# Side-chain variants of a minibinder against an Enterococcus ASCH domain protein

The target is an ASCH domain protein from Enterococcus.

Target sequence: MEVLELWEKFVTMHPEAKDSTYEVWAFGSNPSMADSLLALVLEGKKTGTCSAKKLFDYDDEPLPKEKEYSIILDGKSQPKAVIQTITVDEIAFCDVPADFAYLEGEDDRSLAQWRYAHLNYFQEVFHTYGLTFTEKEILYCETFRVCYRA

Starting binder sequence: STFYYVKNEREMLEKFMEVFREMFAKFLSQPGFKLRVRRLSENVILITVWAGGDVFLFFIEIQ

The predicted pose of the binder on its target:
């Protein structure tokens, strides 16, 4: 099933989305992570995700917004789900609360494990930009719902 | 921003999107790369690509 075919099927069921903008992407930074994190979404364990505000500014990228749709790809770049952003909060990494870490659905869903995994992830990503990640960096912390499963 | 205008028939549009997505597949899960799709009209789709600080706009007319 292709991106446009999936979107048209979704819009048939949800005509209010007919002319909406949507993004196309995969979770994580590699095919294995894309599959793992998508599985958590499809199981209902993952309803949160985050990104670093500084990188949006660096790339001149549009900010995440409530009600935006996304088509999520698996590790083979196949479109598998439509999600919709519910909330977007700006939270410093060091201030991310345990209930948001729980919504990301990873590992044991604890704040401690979330901080460990995401500190490593953001340090690596910032390094590729020639930047240094600190725990005071602002994240876009998003919640979302699954609107459609391919 | 770089701007492209592309004309496609409906059945070729799905193939175009497949090739386009496959070309960027390795980067779509990484920061600094984002693809957005918006239907501007019955016949026109806008695809916006952010790639490492550059922005590309593809206006695709469906025939």
């Amino acid at each position: 099933m292709e991106v446009l075919e999936l979107w048209e099927k979704f819009v048939t069921m949800h005509p209010e989305a007919k002319d909406s903008t949507y993004e196309v992407w995969a979770f994580g930074s590699n095919p294995s992570m894309a599959d793992s994190l998508l599985a958590l979404v499809l199981e209902g364990k993952k309803t949160g995700t985050c990104s670093a505000k500084k990188l949006f500014d660096y790339d001149d990228e549009p900010l995440p917004k409530e009600k935006e749709y996304s088509i999520i790809l698996d590790g083979k770049s196949q479109p598998k789900a439509v999600i919709q952003t519910i909330t977007v909060d700006e939270i410093a990494f060091c201030d991310v609360p345990a209930d948001f870490a729980y919504l990301e659905g990873e590992d044991d869903r604890s704040l401690a494990q979330w901080r460990y995994a995401h500190l490593n992830y953001f340090q690596e990503v910032f390094h590729t930009y020639g930047l240094t990640f600190t725990e005071k960096e602002i994240l876009y912390c998003e919640t979302f719902r699954v609107c459609y499963r391919a | 921003s770089t701007f492209y205008y592309v004309k496609n028939e409906r059945e070729m549009l799905e193939k175009f999107m497949e090739v386009f997505r496959e070309m960027f597949a390795k980067f779509l899960s990484q920061p600094g790369f984002k693809l957005r799709v918006r239907r501007l009209s019955e016949n026109v789709i806008l695809i916006t690509v952010w790639a490492g600080g550059d922005v590309f706009l593809f206006f695709i007319e469906i025939q």

All structures and binding effects described here are computed, and none has been measured.

## The binder's sheet and the loop after its helix

The first variant changes I to L at position 45, in the binder's third strand, where isoleucine only grazes target L4. On this prediction, the edit would leave binding about the same. Leucine makes the same marginal contact, and the starting design remains the parent sequence, the best so far and the basis of the next variant.

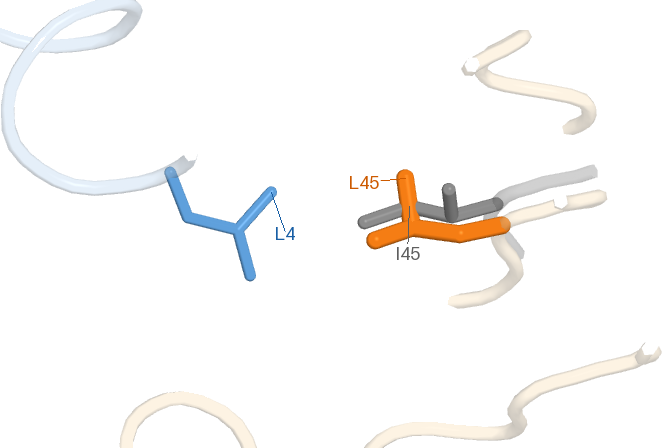
I to L at position 45 beside target L4, with the old side chain in gray, the new one in orange and target residues in blue. Dashes in these pictures mark polar contacts in a single prediction; a bond that most other predictions lack is treated as absent in the text.

S to W at position 29 replaces a loop serine that lightly brushes the target from A26 to N30. Our calculations indicate that the edit strongly favors complex formation, and it joins the parent sequence. Tryptophan lies against target A26, S29, N30, P31 and A34. Its broad ring probably buries a surface that serine is too small to cover.

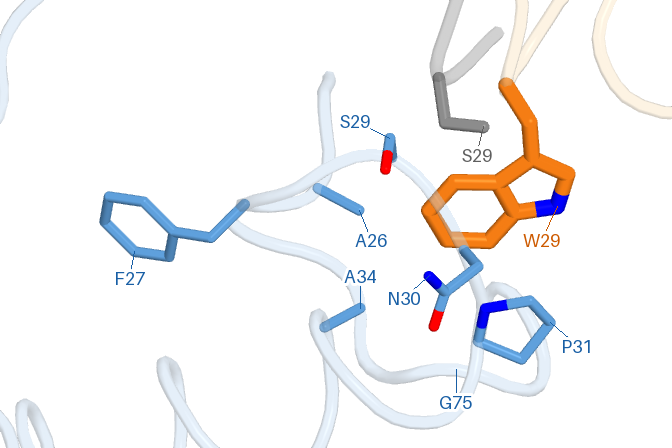
S to W at position 29 near target A26, S29, N30, P31 and A34, with the old binder laid onto the new pose.

W to M at position 50 alters a third-strand residue resting on target P62. Following the edit, predicted binding is essentially unaltered. Methionine still meets P62, suggesting that a flexible nonpolar chain can serve in place of the ring. The parent sequence keeps W50.

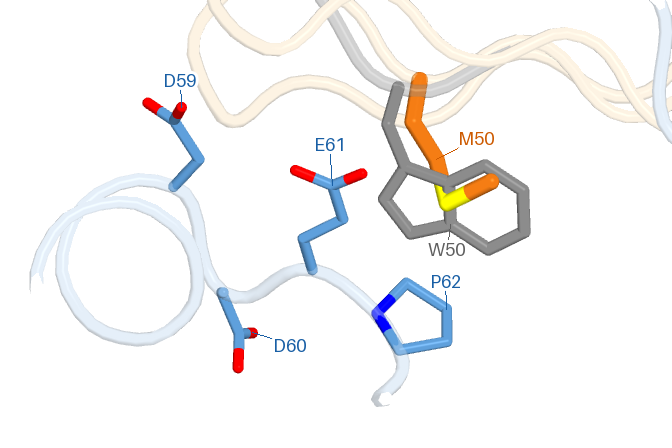
W to M at position 50, with target D59, D60, E61 and P62.

L to M at position 35 falls in the second strand, where leucine lies against target V24 and shares a backbone hydrogen bond with it. The prediction is that binding would be little different. Methionine loses the side-chain contact but keeps the hydrogen bond, which may matter more here. L35 is retained.

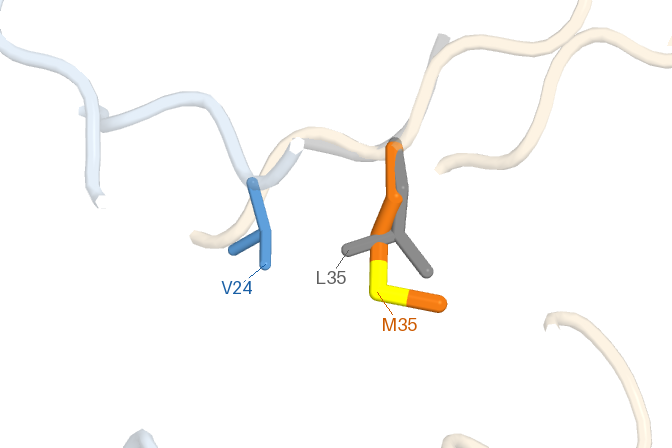
L to M at position 35, with target V24.

Further along that strand, V to E at position 37 replaces a valine that contacts target Y22 and pairs with its backbone. Our calculations indicate that the edit disfavors complex formation, so V37 stays. The binder shifts, and glutamate makes both contacts with target V24 instead. A plausible reason is that a charged group is poorly accommodated where valine sat against the tyrosine.

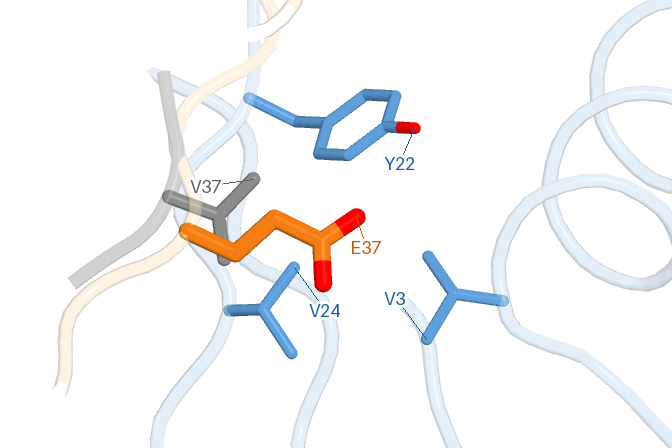
V to E at position 37 near target V3, Y22 and V24, with the old binder laid onto the new pose.

## The helix face toward target V24 and L73

F to I at position 24 removes a ring on the binder's helix that rests against target V24 and L73. Following the edit, predicted binding is enhanced, and the parent sequence now carries both I24 and W29. Isoleucine only skims target L73 and S77 in this model, so the contacts do not explain the gain. The smaller side chain may simply fit more easily.

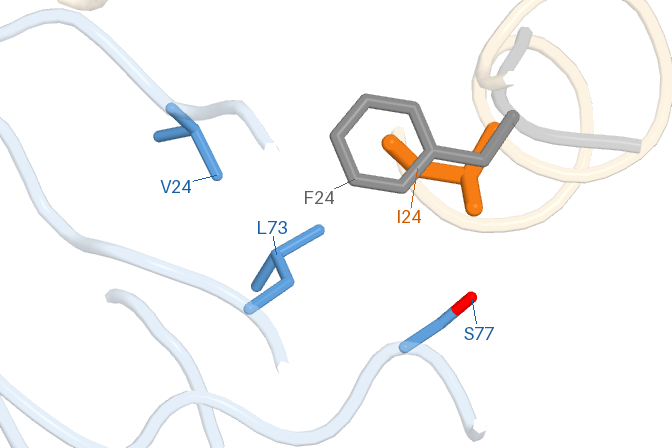
F to I at position 24, with target V24, L73 and S77.

One helical turn earlier, F to I at position 20 removes a ring that contacts target V3, V24 and L73. On this prediction, the edit would weaken binding, and F20 is kept. Isoleucine has no lasting target contact, and binder L13 and F16 lose target L4, although binder I47 gains it. This position appears to need the ring's reach to meet the target's nonpolar residues.

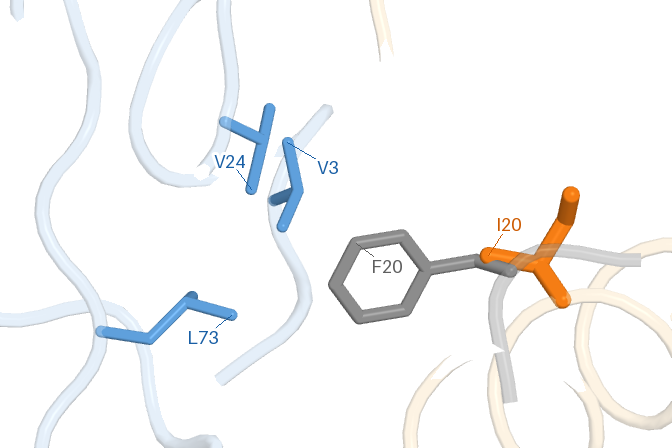
F to I at position 20, with target V3, V24 and L73.

## The binder's fourth strand and loops

F to Y at position 56 adds a hydroxyl to a fourth-strand residue with no consistent target contact. Our calculations indicate that the edit is roughly neutral toward complex formation. Tyrosine also fails to engage the target, which likely explains the result, and F56 stays.

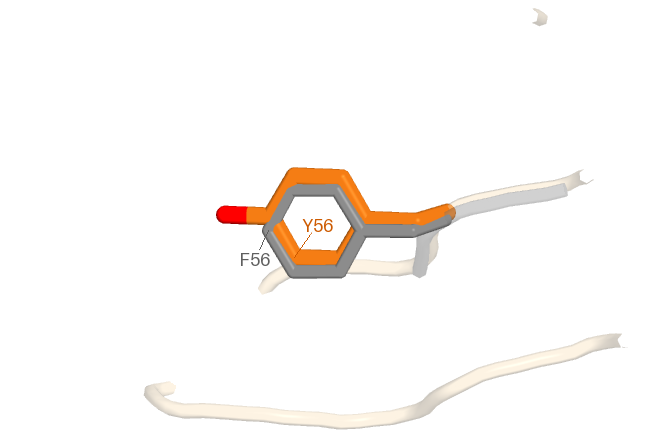
F to Y at position 56, with no target residue close enough to be drawn.

G to H at position 53 puts a side chain on a loop residue that just reaches target D59. Following the edit, computed binding is about the same. Histidine settles against target Y58, but the added contact brings no evident benefit, and the parent sequence keeps glycine.

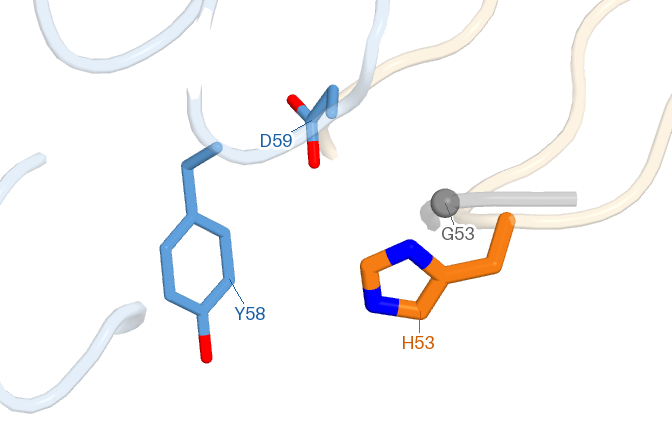
G to H at position 53, with target Y58 and D59.

Q to S at position 30 shortens a loop residue that has no regular partner on the target. As modelled, the edit would make little difference to binding. Serine has no partner either, so exchanging one polar group for another presumably leaves the interface undisturbed. Q30 is retained.

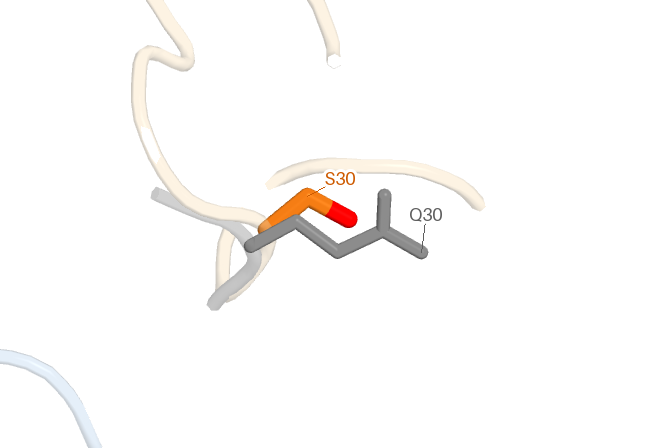
Q to S at position 30, with no target residue near enough to show.

W to N at position 29 replaces the ring that, in the current parent sequence, covers target A26, S29, N30, P31, A34 and G75. Our calculations indicate that the edit strongly disfavors complex formation, and W29 stays. Asparagine only grazes target S29 and P31, while neighboring binder L28 loses target L73. Like serine, it seems too small and polar to cover this patch.

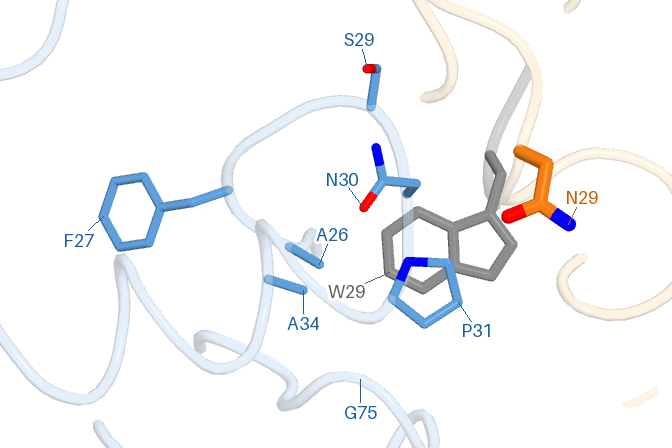
W to N at position 29, with target A26, S29, N30, P31, A34 and G75.

## The strand alongside target T21 to V24

V to T at position 37 exchanges a methyl for a hydroxyl on the residue that lies against target Y22 and bonds to its backbone. Following the edit, predicted binding is greatly reduced, and V37 is kept. Threonine preserves both contacts. Elsewhere, binder R39 gains a salt bridge to target D19, while binder L13 and F16 lose target L4 and binder F20 loses target V24. Together with the glutamate variant, this suggests that position 37 prefers a nonpolar side chain, although the contacts do not explain why the penalty is so large.

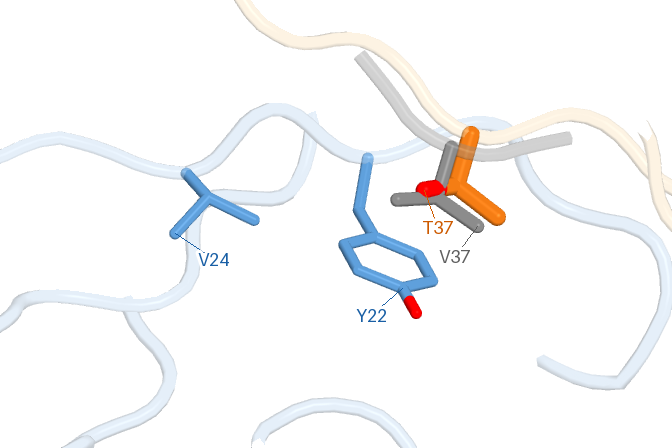
V to T at position 37, with target Y22 and V24.

R to V at position 36 removes an arginine that lies along target T21, E23 and P62 and forms salt bridges with E23 and E68. On this prediction, binding would be about the same, and R36 stays. Valine makes only glancing contact with target T21, Y22 and E23. The salt bridges may contribute little because water competes for the charges. The binder's helix also loses the same contacts as in the threonine variant, so those losses alone are unlikely to explain that variant's penalty.

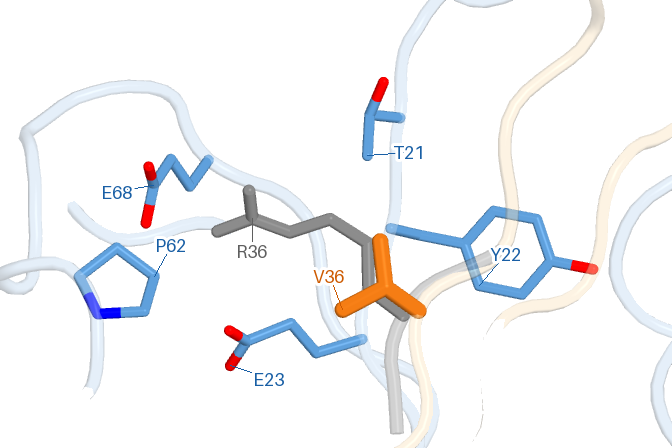
R to V at position 36, with target T21, Y22, E23, P62 and E68.

## The helix face toward the target's N terminus

F to V at position 16 shrinks a helix residue that leans on target V3 and L4. Our calculations indicate that the edit strongly favors complex formation, and V16 joins I24 and W29 in the parent sequence. Valine keeps the contact with target L4, which binder M17 and F20 now also reach. F20 additionally trades target V24 for Y22. Removing bulk probably lets the neighboring side chains settle more closely around L4.

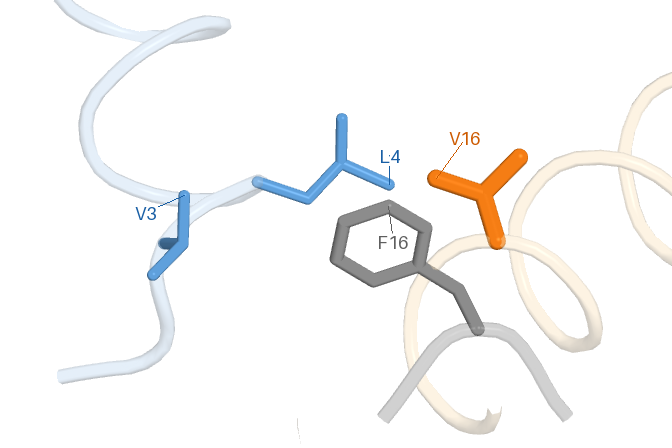
F to V at position 16, with target V3 and L4.

L to K at position 13 places a charge on another helix residue that contacts target L4. Following the edit, modelled binding is essentially unaltered, and L13 is retained. Lysine still meets L4 and also lies against target E8, forming a salt bridge. That pairing may only repay the cost of drawing the charges partly out of water.

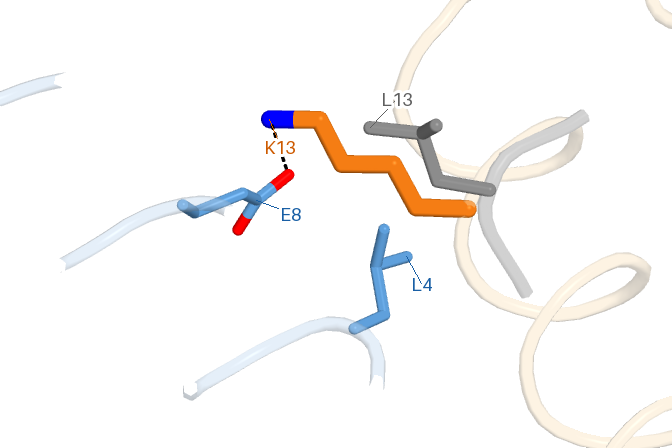
L to K at position 13, with target L4 and E8.

## The loop between the helix and the second strand

F to I at position 33 changes a loop residue in slight contact with target V24 and W25. The prediction is that the edit would weaken binding, so F33 stays. Isoleucine only brushes W25, and the helix contacts rearrange. Binder V16 loses target L4, and binder M17 leaves target E2 and L4 for V3, while binder R10 and E14 pick up L4 and E2, respectively. The phenylalanine may therefore help to position the helix despite touching little of the target itself.

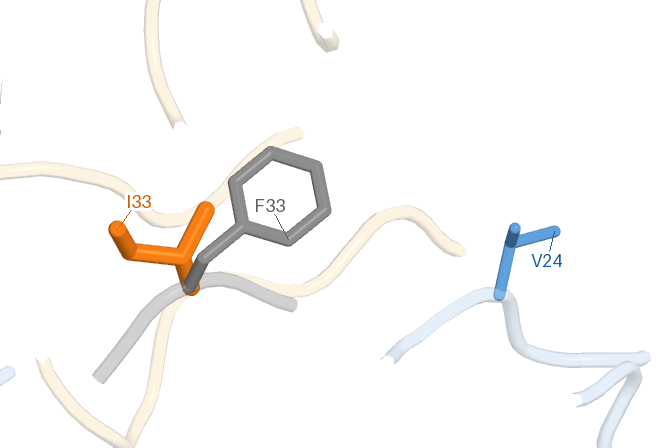
F to I at position 33, with target V24.

W to N at position 29 recurs, now in the parent sequence containing V16, where tryptophan still covers target A26, S29, N30, P31, A34 and G75. Our calculations indicate that the edit disfavors complex formation, and W29 is kept. Asparagine retains only a faint contact with target P31, while binder L28 loses target L73 and binder P31 loses target Y129. The ring likely both buries surface and steadies the surrounding loop.

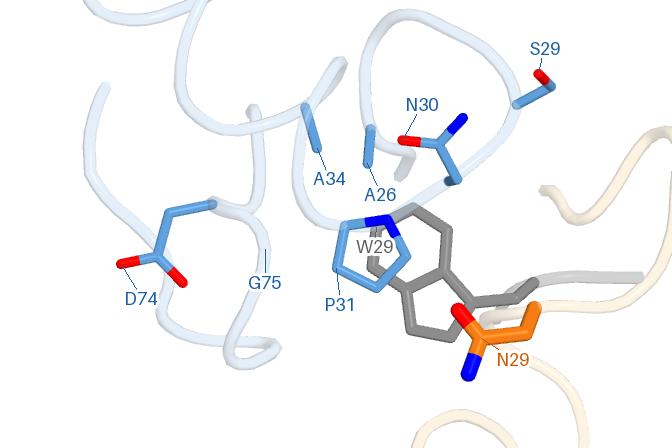
W to N at position 29, with target A26, S29, N30, P31, A34, D74 and G75.

## The whole interface

The best design of the series combines F to V at position 16, F to I at position 24 and S to W at position 29. It is predicted to bind far better than the starting design, and its interface is modelled with confidence.

Final binder sequence: STFYYVKNEREMLEKVMEVFREMIAKFLWQPGFKLRVRRLSENVILITVWAGGDVFLFFIEIQ

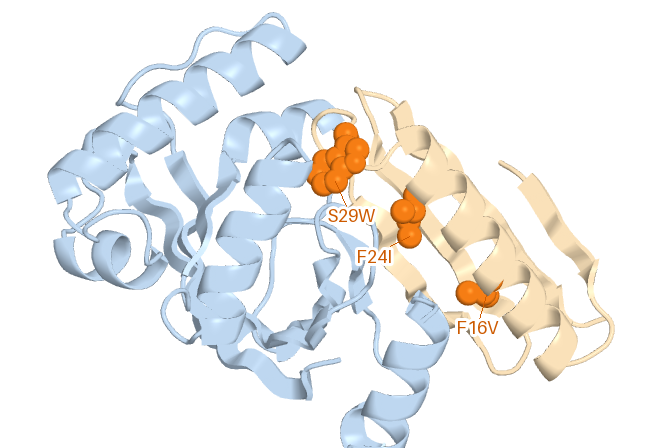
The final complex, with the target in pale blue, the binder in pale orange and the side chains that differ from the start as orange spheres.

The predictions favor a binder that meets this target with a helix, a loop and a paired strand. On the helix, they favor nonpolar side chains sized to their sites: a compact valine at position 16 against target L4, a phenylalanine at 20 reaching target V3, L4 and Y22, and an isoleucine at 24 beside target L73. Binder L13 and M17 complete the cluster around L4, and binder R21 pairs with target E2. In the loop, they favor a large aromatic residue at position 29 over the target surface around A26 and P31, along with phenylalanine at 33. On the strand, they favor backbone pairing of positions 35 and 37 with target V24 and Y22, with a nonpolar valine at 37.

The choices to avoid, on these predictions, are a small polar residue at binder position 29, a polar or charged one at 37, and isoleucine in place of the ring at 20 or 33. Positions 13, 30, 35, 36, 45, 50, 53 and 56 each tolerate the one replacement tried. Binder K34 and R36 pair with target glutamates, but removing the salt bridges at 36 or adding one at 13 changes little, so predicted binding appears to depend more on well-fitted nonpolar contact than on those charge pairs.